Nanobody replacements against an actinomycete carrier domain-containing protein

The nanobody covers a patch of helices and adjoining loops on its target, a carrier domain-containing protein from Actinomycetes. This surface combines nonpolar side chains, glutamates and exposed backbone.

Target sequence: MTTGSSGTTAAGPELTAAVEKIWRDVLQVAEGEDDATFFELNGESISANRLTSRIEAEFGVRIEVGDLFEEDPDAAGLARMVADRLGDPSRV

Starting nanobody (VHH): QLQLVESGGGLVQAGGSMRLSCAASRNTYNSLVGWHRQAPGKQRELVAKILLDFTYYADSVKGRFTISRDNTKNTVYLQMNSLKVEDTAVYYCAAYDSETRRWYWGQGTQVTVSS

In silico complex, binder last:
């Protein structure tokens, strides 16, 4: 794997916790599924739209549904996607 | 309604420092708050933003500017160090309010950096 390759913005603990709360609520995460990815939790177009809509409503950050499908993140991965969008200078 | 009031601008010599304040009418800790600037004849550009423990800086100010907040005063700060003539602009504070799902802007504060 690449050394020193993290040019991406890291999500701190508070942002991560906020995103994880949305994740658990939307995907109805059961105990023992904390590491599961979007598709492992049976994610599909309806839940993807709910996730991205909640994130936009809460933080003012848009994540495209297509990016969610391509990345297939777990909760921490989604938090990193949010942090990346917050670092996008083309947004407010 | 969320109201934002910028202060702290003025005239400063190149190489100097200045601190801007954005006072909010209520707590904005869970809100995305950003500093933008617009120089004469240029488009408004993002300078820095903060949400919870996340911060972001434009490349042109990275290492020189610091965004921070004091939640007891409902205030977001922009500490500007090593100022350059190119930093001359009107600086605006903006915040996203998740309750109204709207962006709110202050009236701006002028920063002038003289050589």
């Amino acid at each position: 794997m690449t050394t020193g390759s993290s040019g991406t913005t890291a999500a701190g603990p508070e942002l991560t916790a906020a995103v994880e709360k949305i994740w658990r609520d939307v995907l109805q995460v059961a105990e023992g599924e904390d590491d599961a990815t979007f598709f492992e939790l049976n994610g599909e177009s309806i839940s993807a739209n709910r996730l991205t809509s909640r994130i936009e409503a809460e933080f003012g950050v848009r994540i495209e549904v297509g990016d969610l499908f391509e990345e297939d993140p777990d909760a921490a991965g989604l938090a990193r996607m949010v942090a990346d969008r917050l670092g996008d200078p083309s947004r407010v | 309604q969320l109201q934002l009031v910028e202060s702290g601008g003025g005239l400063v010599q190149a190489g100097g420092s200045m601190r801007l304040s954005c006072a909010a009418s209520r707590n904005t800790y869970n809100s995305l708050v950003g500093w933008h600037r617009q120089a004469p004849g240029k488009q408004r550009e993002l300078v820095a933003k903060i949400l919870l423990d996340f911060t972001y800086y434009a490349d042109s100010v990275k290492g020189r500017f610091t965004i921070s907040r004091d939640n007891t005063k409902n205030t977001v700060y922009l500490q500007m160090n090593s100022l350059k003539v190119e930093d001359t602009a009107v600086y605006y504070c903006a915040a996203y309010d998740s309750e109204t799902r709207r962006w709110y802007w202050g009236q701006g504060t002028q920063v002038t950096v003289s050589s």

All structures and changes in binding described here come from computation, and none has been checked by measurement. Numbering runs sequentially along each chain, not by an antibody scheme, and residues belong to the nanobody unless marked as the target's. Each step is compared with the baseline, the best design so far.

Problem: What does L51→D, in CDR2, do to the starting design?

Solution: It is predicted to impair binding greatly. L51 rests against target F59 and L86, while the variant has no reliable pose. Burying a charge against these nonpolar residues is probably costly, and L51 stays.

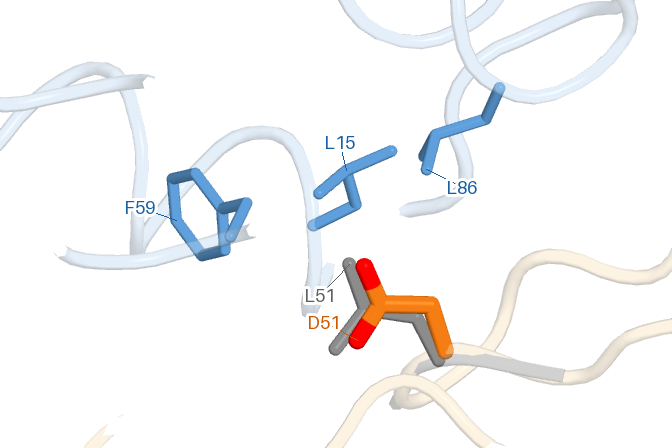
L51→D overlaid on the baseline pose, with the old side chain gray, the new one orange and target L15, F59 and L86 blue. Each close-up shows one of several predicted models, with close polar atoms joined by dashes; some don't hold up in repeat predictions, and the text doesn't count them.

Problem: How does R101→W fare in CDR3?

Solution: Predicted affinity decreases sharply, so R101 remains. Arginine touches target A57, but the variant cannot be placed with confidence. A rigid double ring may not fit where a flexible, charged chain does.

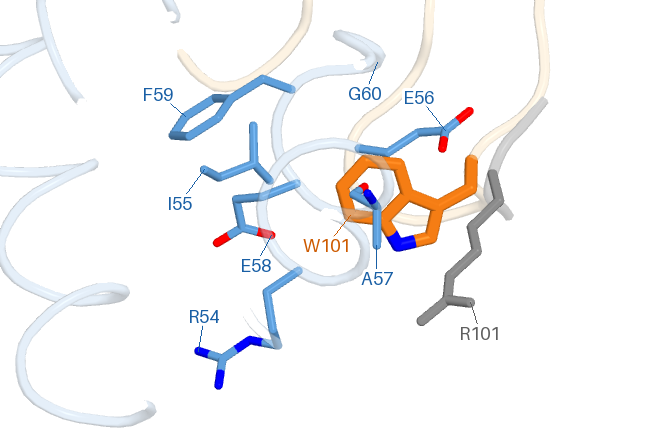
R101→W on the baseline pose, near target E56, A57 and E58.

Problem: What follows from the CDR2 replacement Y56→N?

Solution: The variant is a far poorer predicted binder and is set aside. Y56 lies against target G87 and P89, a loop surface suited to a flat ring. Asparagine is probably too small to cover it, though its pose is uncertain.

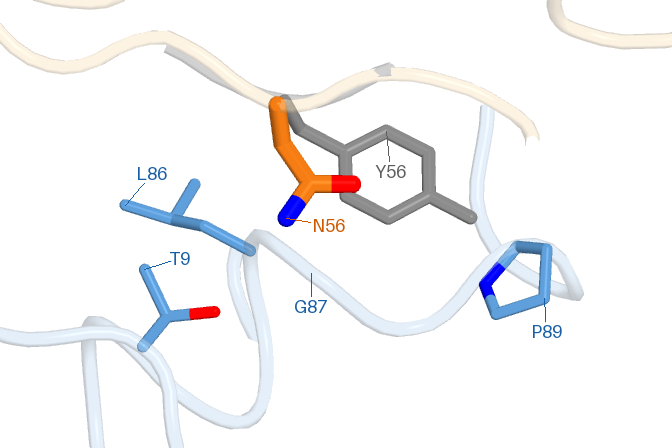
Y56→N on the baseline pose, beside target G87 and P89.

Problem: What happens with R101→Y in CDR3?

Solution: This is predicted to be very harmful, and no dependable pose emerges. Arginine's contact with target A57 hardly explains why both aromatics fare so badly. Its charge may matter near target E58, and it stays.

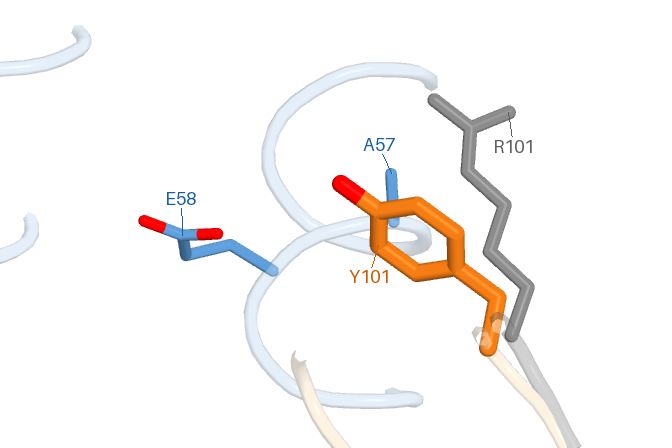
R101→Y on the baseline pose, with target A57 and E58.

Problem: How does the design respond to L52→R in CDR2?

Solution: The modelled interface deteriorates severely, leaving the pose unresolved. L52 meets target E14 and L15. Arginine could in principle pair with the glutamate, but the site seems to prefer nonpolar packing. Leucine is retained.

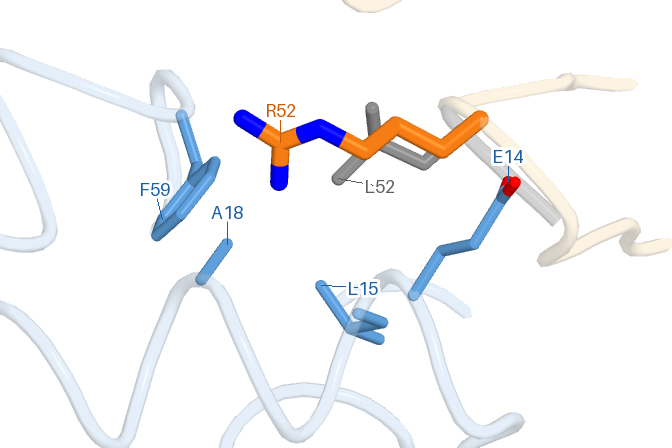
L52→R on the baseline pose, among target E14, L15, A18 and F59.

Problem: What is the effect of W103→Y in CDR3?

Solution: It is predicted to improve binding, and Y103 joins the baseline. Both rings touch target V92, but tyrosine also hydrogen-bonds to the backbone of target G60, which may account for the gain.

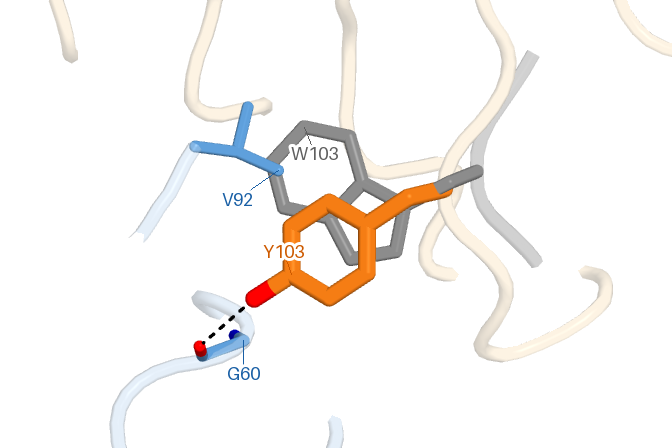
W103→Y beside target G60 and V92.

Problem: What do Y96→G and Y103→T do together in CDR3?

Solution: Predicted affinity decreases steeply, and neither is kept. Y96 hydrogen-bonds to the backbone of target E56 and A57 and covers target A57, F59 and G60, while Y103 engages target G60 and V92. Removing both rings probably strips away this support, but the pose is uncertain and their effects cannot be separated.

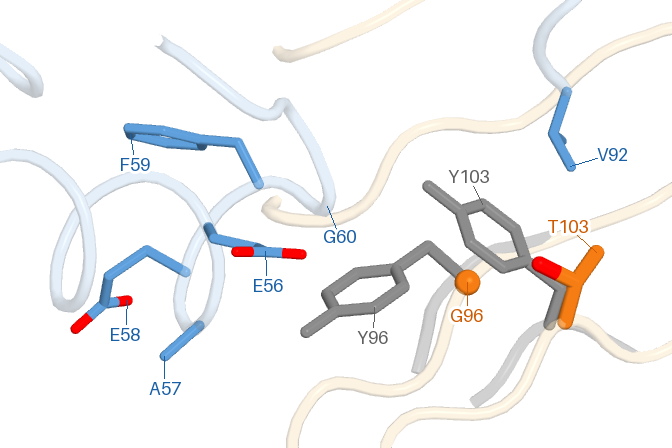
Y96→G and Y103→T on the baseline pose, with target E56 to G60 and V92.

Problem: How does the CDR2 pair F54→Y and Y56→N compare?

Solution: It gives a much poorer predicted binder with no trustworthy pose, and is dropped. In the baseline, F54 contacts target A83 and L86, and Y56 contacts target G87. Y56→N alone could explain the loss, given step 3, so the cost of a hydroxyl at 54 is unknown.

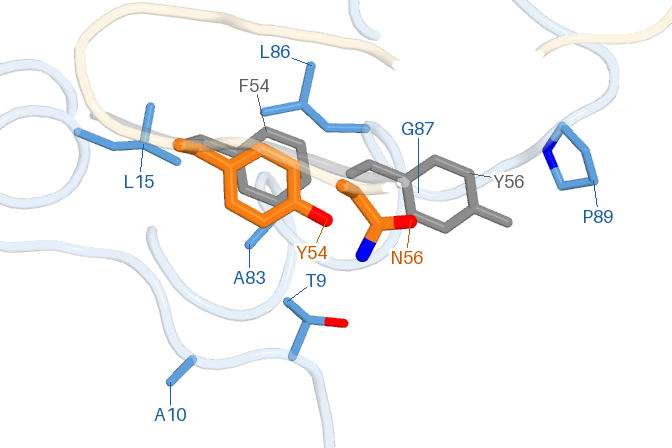
F54→Y and Y56→N on the baseline pose, near target A83, L86 and G87.

Problem: What comes of D53→S in CDR2?

Solution: The replacement is predicted to impair binding severely, so D53 stays. Despite the nearby negative charge of target E14, aspartate hydrogen-bonds to the backbone of target E14 and L15, near the start of a helix. Those bonds probably outweigh the repulsion. The shorter serine may not reproduce them, and its placement is unreliable.

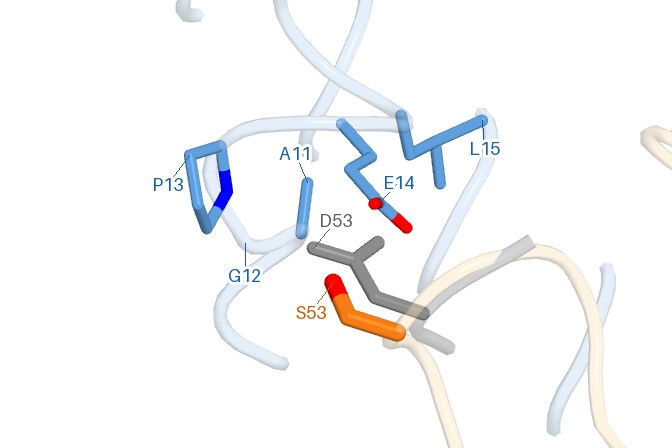
D53→S beside target G12, P13, E14 and L15.

Problem: How does L32→P fare in CDR1?

Solution: The modelled interface improves greatly, and P32 is carried forward. Leucine touches target L86, whereas proline meets target F59 as well. Elsewhere, W105 gains contact with target V92, and K49 loses a hydrogen bond to the backbone of target R91. The compact ring may fit more snugly or steady the loop.

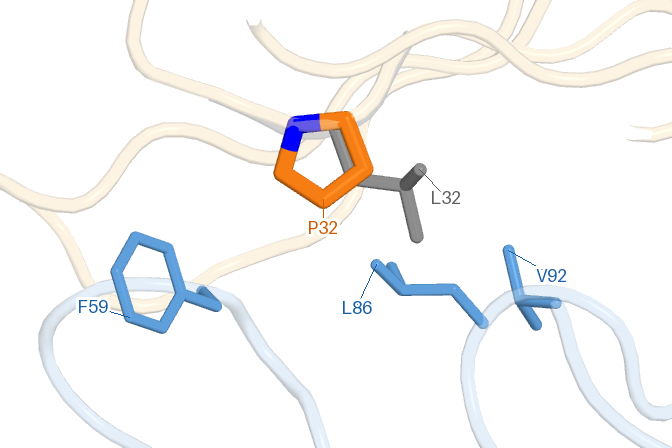
L32→P with target F59, L86 and V92.

Problem: What results from L52→F in CDR2 with Y103→W in CDR3?

Solution: Predicted affinity increases, and both enter the baseline. F52 keeps leucine's contacts with target E14 and L15 and adds target A18 and F59. W103 still touches target V92 but gives up target G60, including the hydrogen bond. Broader packing by F52 is a plausible cause, although no variant isolates it.

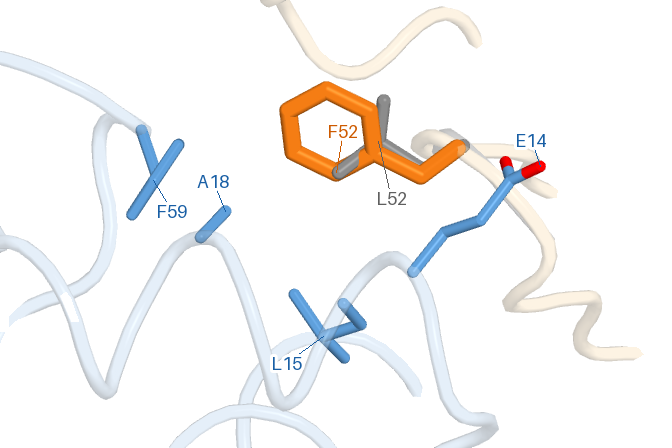
L52→F among target E14, L15, A18 and F59.

Problem: What happens when F52→W in CDR2 accompanies S98→K in CDR3?

Solution: The pair is predicted to be very harmful and is discarded. W52 touches the same residues as F52, and K98 adds a salt bridge to serine's contact with target E58. Other contacts form too, but L51 loses target L15 and L86. The larger ring may displace its neighbour, though either replacement could be responsible.

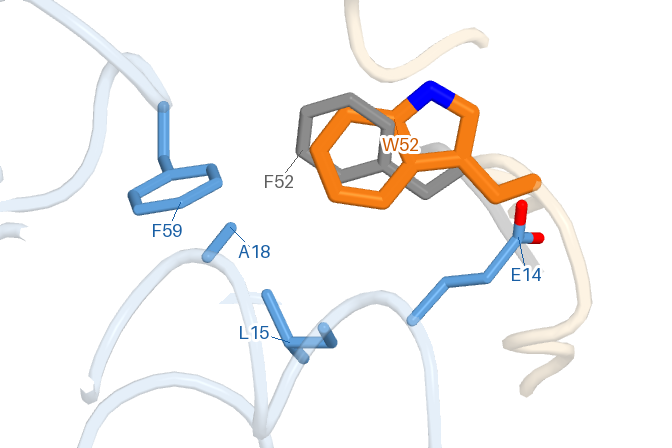
F52→W with target E14, L15, A18 and F59.

Problem: What does Y96→W do in CDR3?

Solution: It is predicted to be harmless but brings no clear gain, so Y96 stays. Tryptophan preserves the hydrogen bond to target A57 and the packing against target A57, F59 and G60, while losing the bond to target E56 and contact with target E58. Another large aromatic apparently serves about as well.

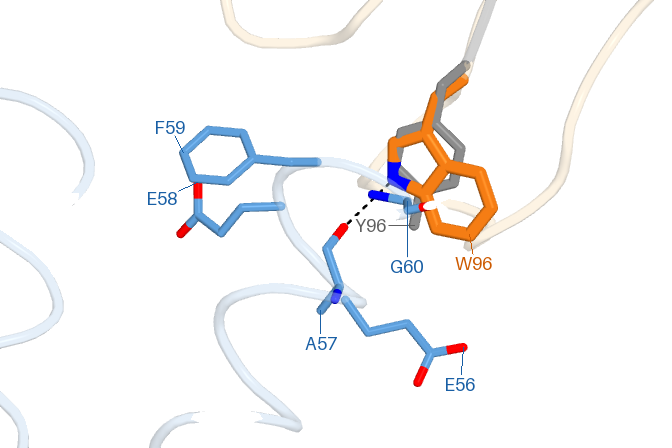
Y96→W along target E56 to G60.

Problem: How does R101→W in CDR3 fare on the present baseline?

Solution: Predicted affinity again decreases sharply. Arginine still leans on target A57, and the variant again lacks a credible pose. The preference for R101 survives the changes elsewhere, and the baseline stands.

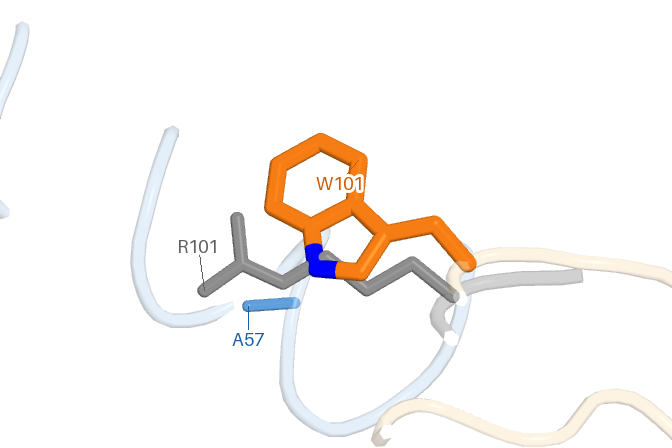
R101→W on the baseline pose, next to target A57.

Problem: What is the effect of L51→I in CDR2?

Solution: The variant is a poorer predicted binder, so L51 remains. Leucine reaches target L15, F59 and L86, and isoleucine only target F59. New contacts from Y29 to target E14 and F54 to target A11 do not compensate. Branching nearer the backbone seems to fill this site less well.

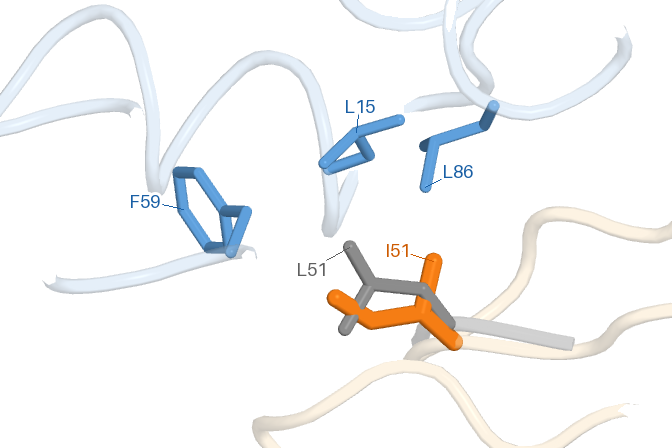
L51→I among target L15, F59 and L86.

Problem: What follows from P32→I in CDR1?

Solution: The modelled interface deteriorates greatly, and proline is kept. Isoleucine retains target L86 but misses target F59, as leucine does, and Y96 loses touch with target E58. Proline's shape appears to matter beyond its nonpolar character.

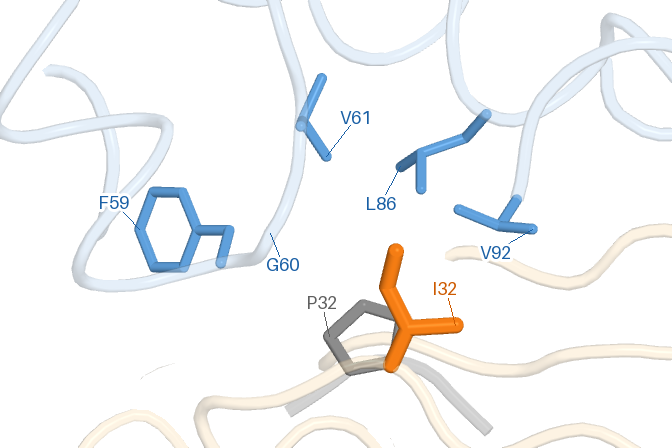
P32→I near target F59 and L86.

Problem: How do K49→R in CDR2 and Y96→F in CDR3 act together?

Solution: They are predicted to impair binding greatly, and neither is adopted. R49 keeps lysine's interactions with target L86 but loses the hydrogen bond to the backbone of target V92. F96 packs like tyrosine but lacks its bonds to target E56 and A57. Among other shifts, H36 leaves target V92. The missing hydrogen bonds may explain the loss, but neither replacement is tested alone.

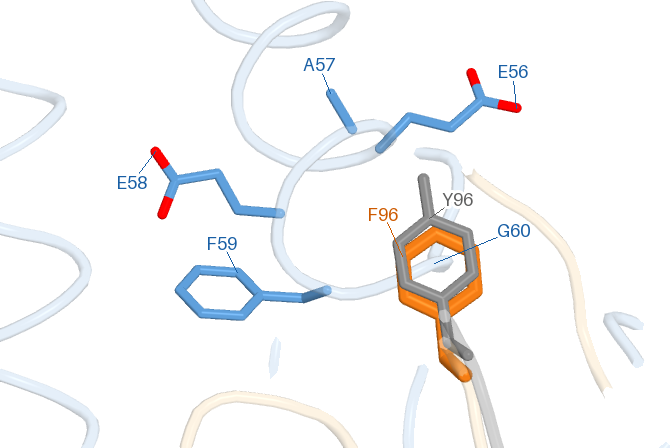
Y96→F along target E56 to G60.

Problem: What comes of D53→K in CDR2 with Y96→N in CDR3?

Solution: The result is a far poorer predicted binder with no reliable pose, and the baseline holds. Lysine cannot accept hydrogen bonds from the backbone of target E14 and L15 as aspartate can, and asparagine has no ring to cover target A57 to G60. Either loss might suffice.

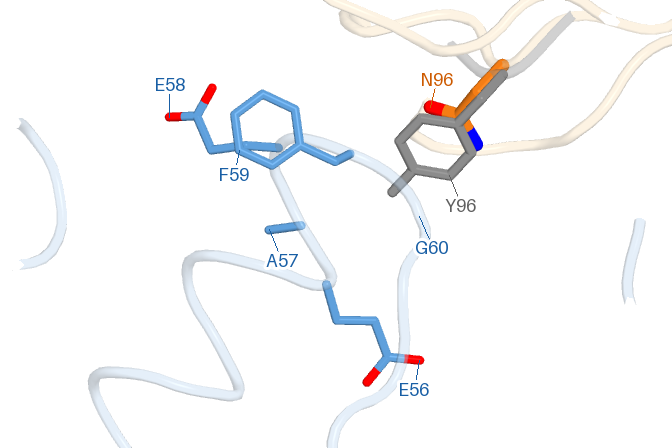
Y96→N on the baseline pose, along target E56 to G60.

The best design overall comes from step 11 and is a far better predicted binder than the start. It carries L32→P and L52→F, with position 103 back at tryptophan.

Final sequence: QLQLVESGGGLVQAGGSMRLSCAASRNTYNSPVGWHRQAPGKQRELVAKILFDFTYYADSVKGRFTISRDNTKNTVYLQMNSLKVEDTAVYYCAAYDSETRRWYWGQGTQVTVSS

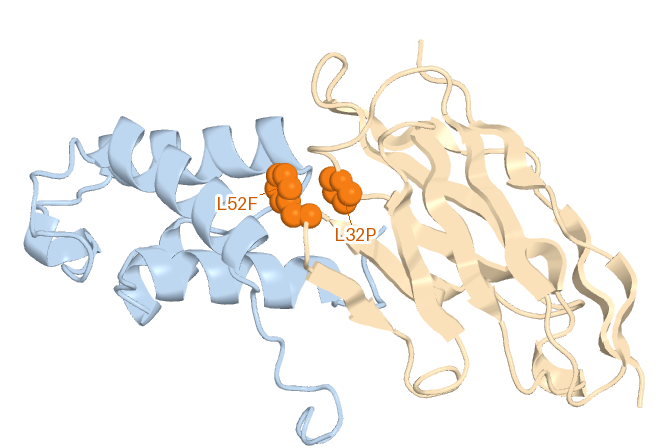
The whole final complex, with the target pale blue, the nanobody pale orange and the side chains that differ from the start as orange spheres.

The predictions favor closely fitted nonpolar side chains over target L15, F59 and L86: proline at 32, leucine at 51 and probably phenylalanine at 52, flanked by F54 and Y56. Around this core, they favor hydrogen bonds to the target backbone from D53 and from tyrosine or tryptophan at 96, with K49 possibly contributing. Arginine is preferred at 101. At 103, either ring covers target V92, with tyrosine ahead in the only direct comparison.

They argue against aspartate or isoleucine at 51, arginine at 52, serine at 53, asparagine at 56, leucine or isoleucine at 32, and aromatics at 101. Adding a salt bridge or removing a like charge does not ensure a predicted gain here, where shape and backbone hydrogen bonds appear to count for more.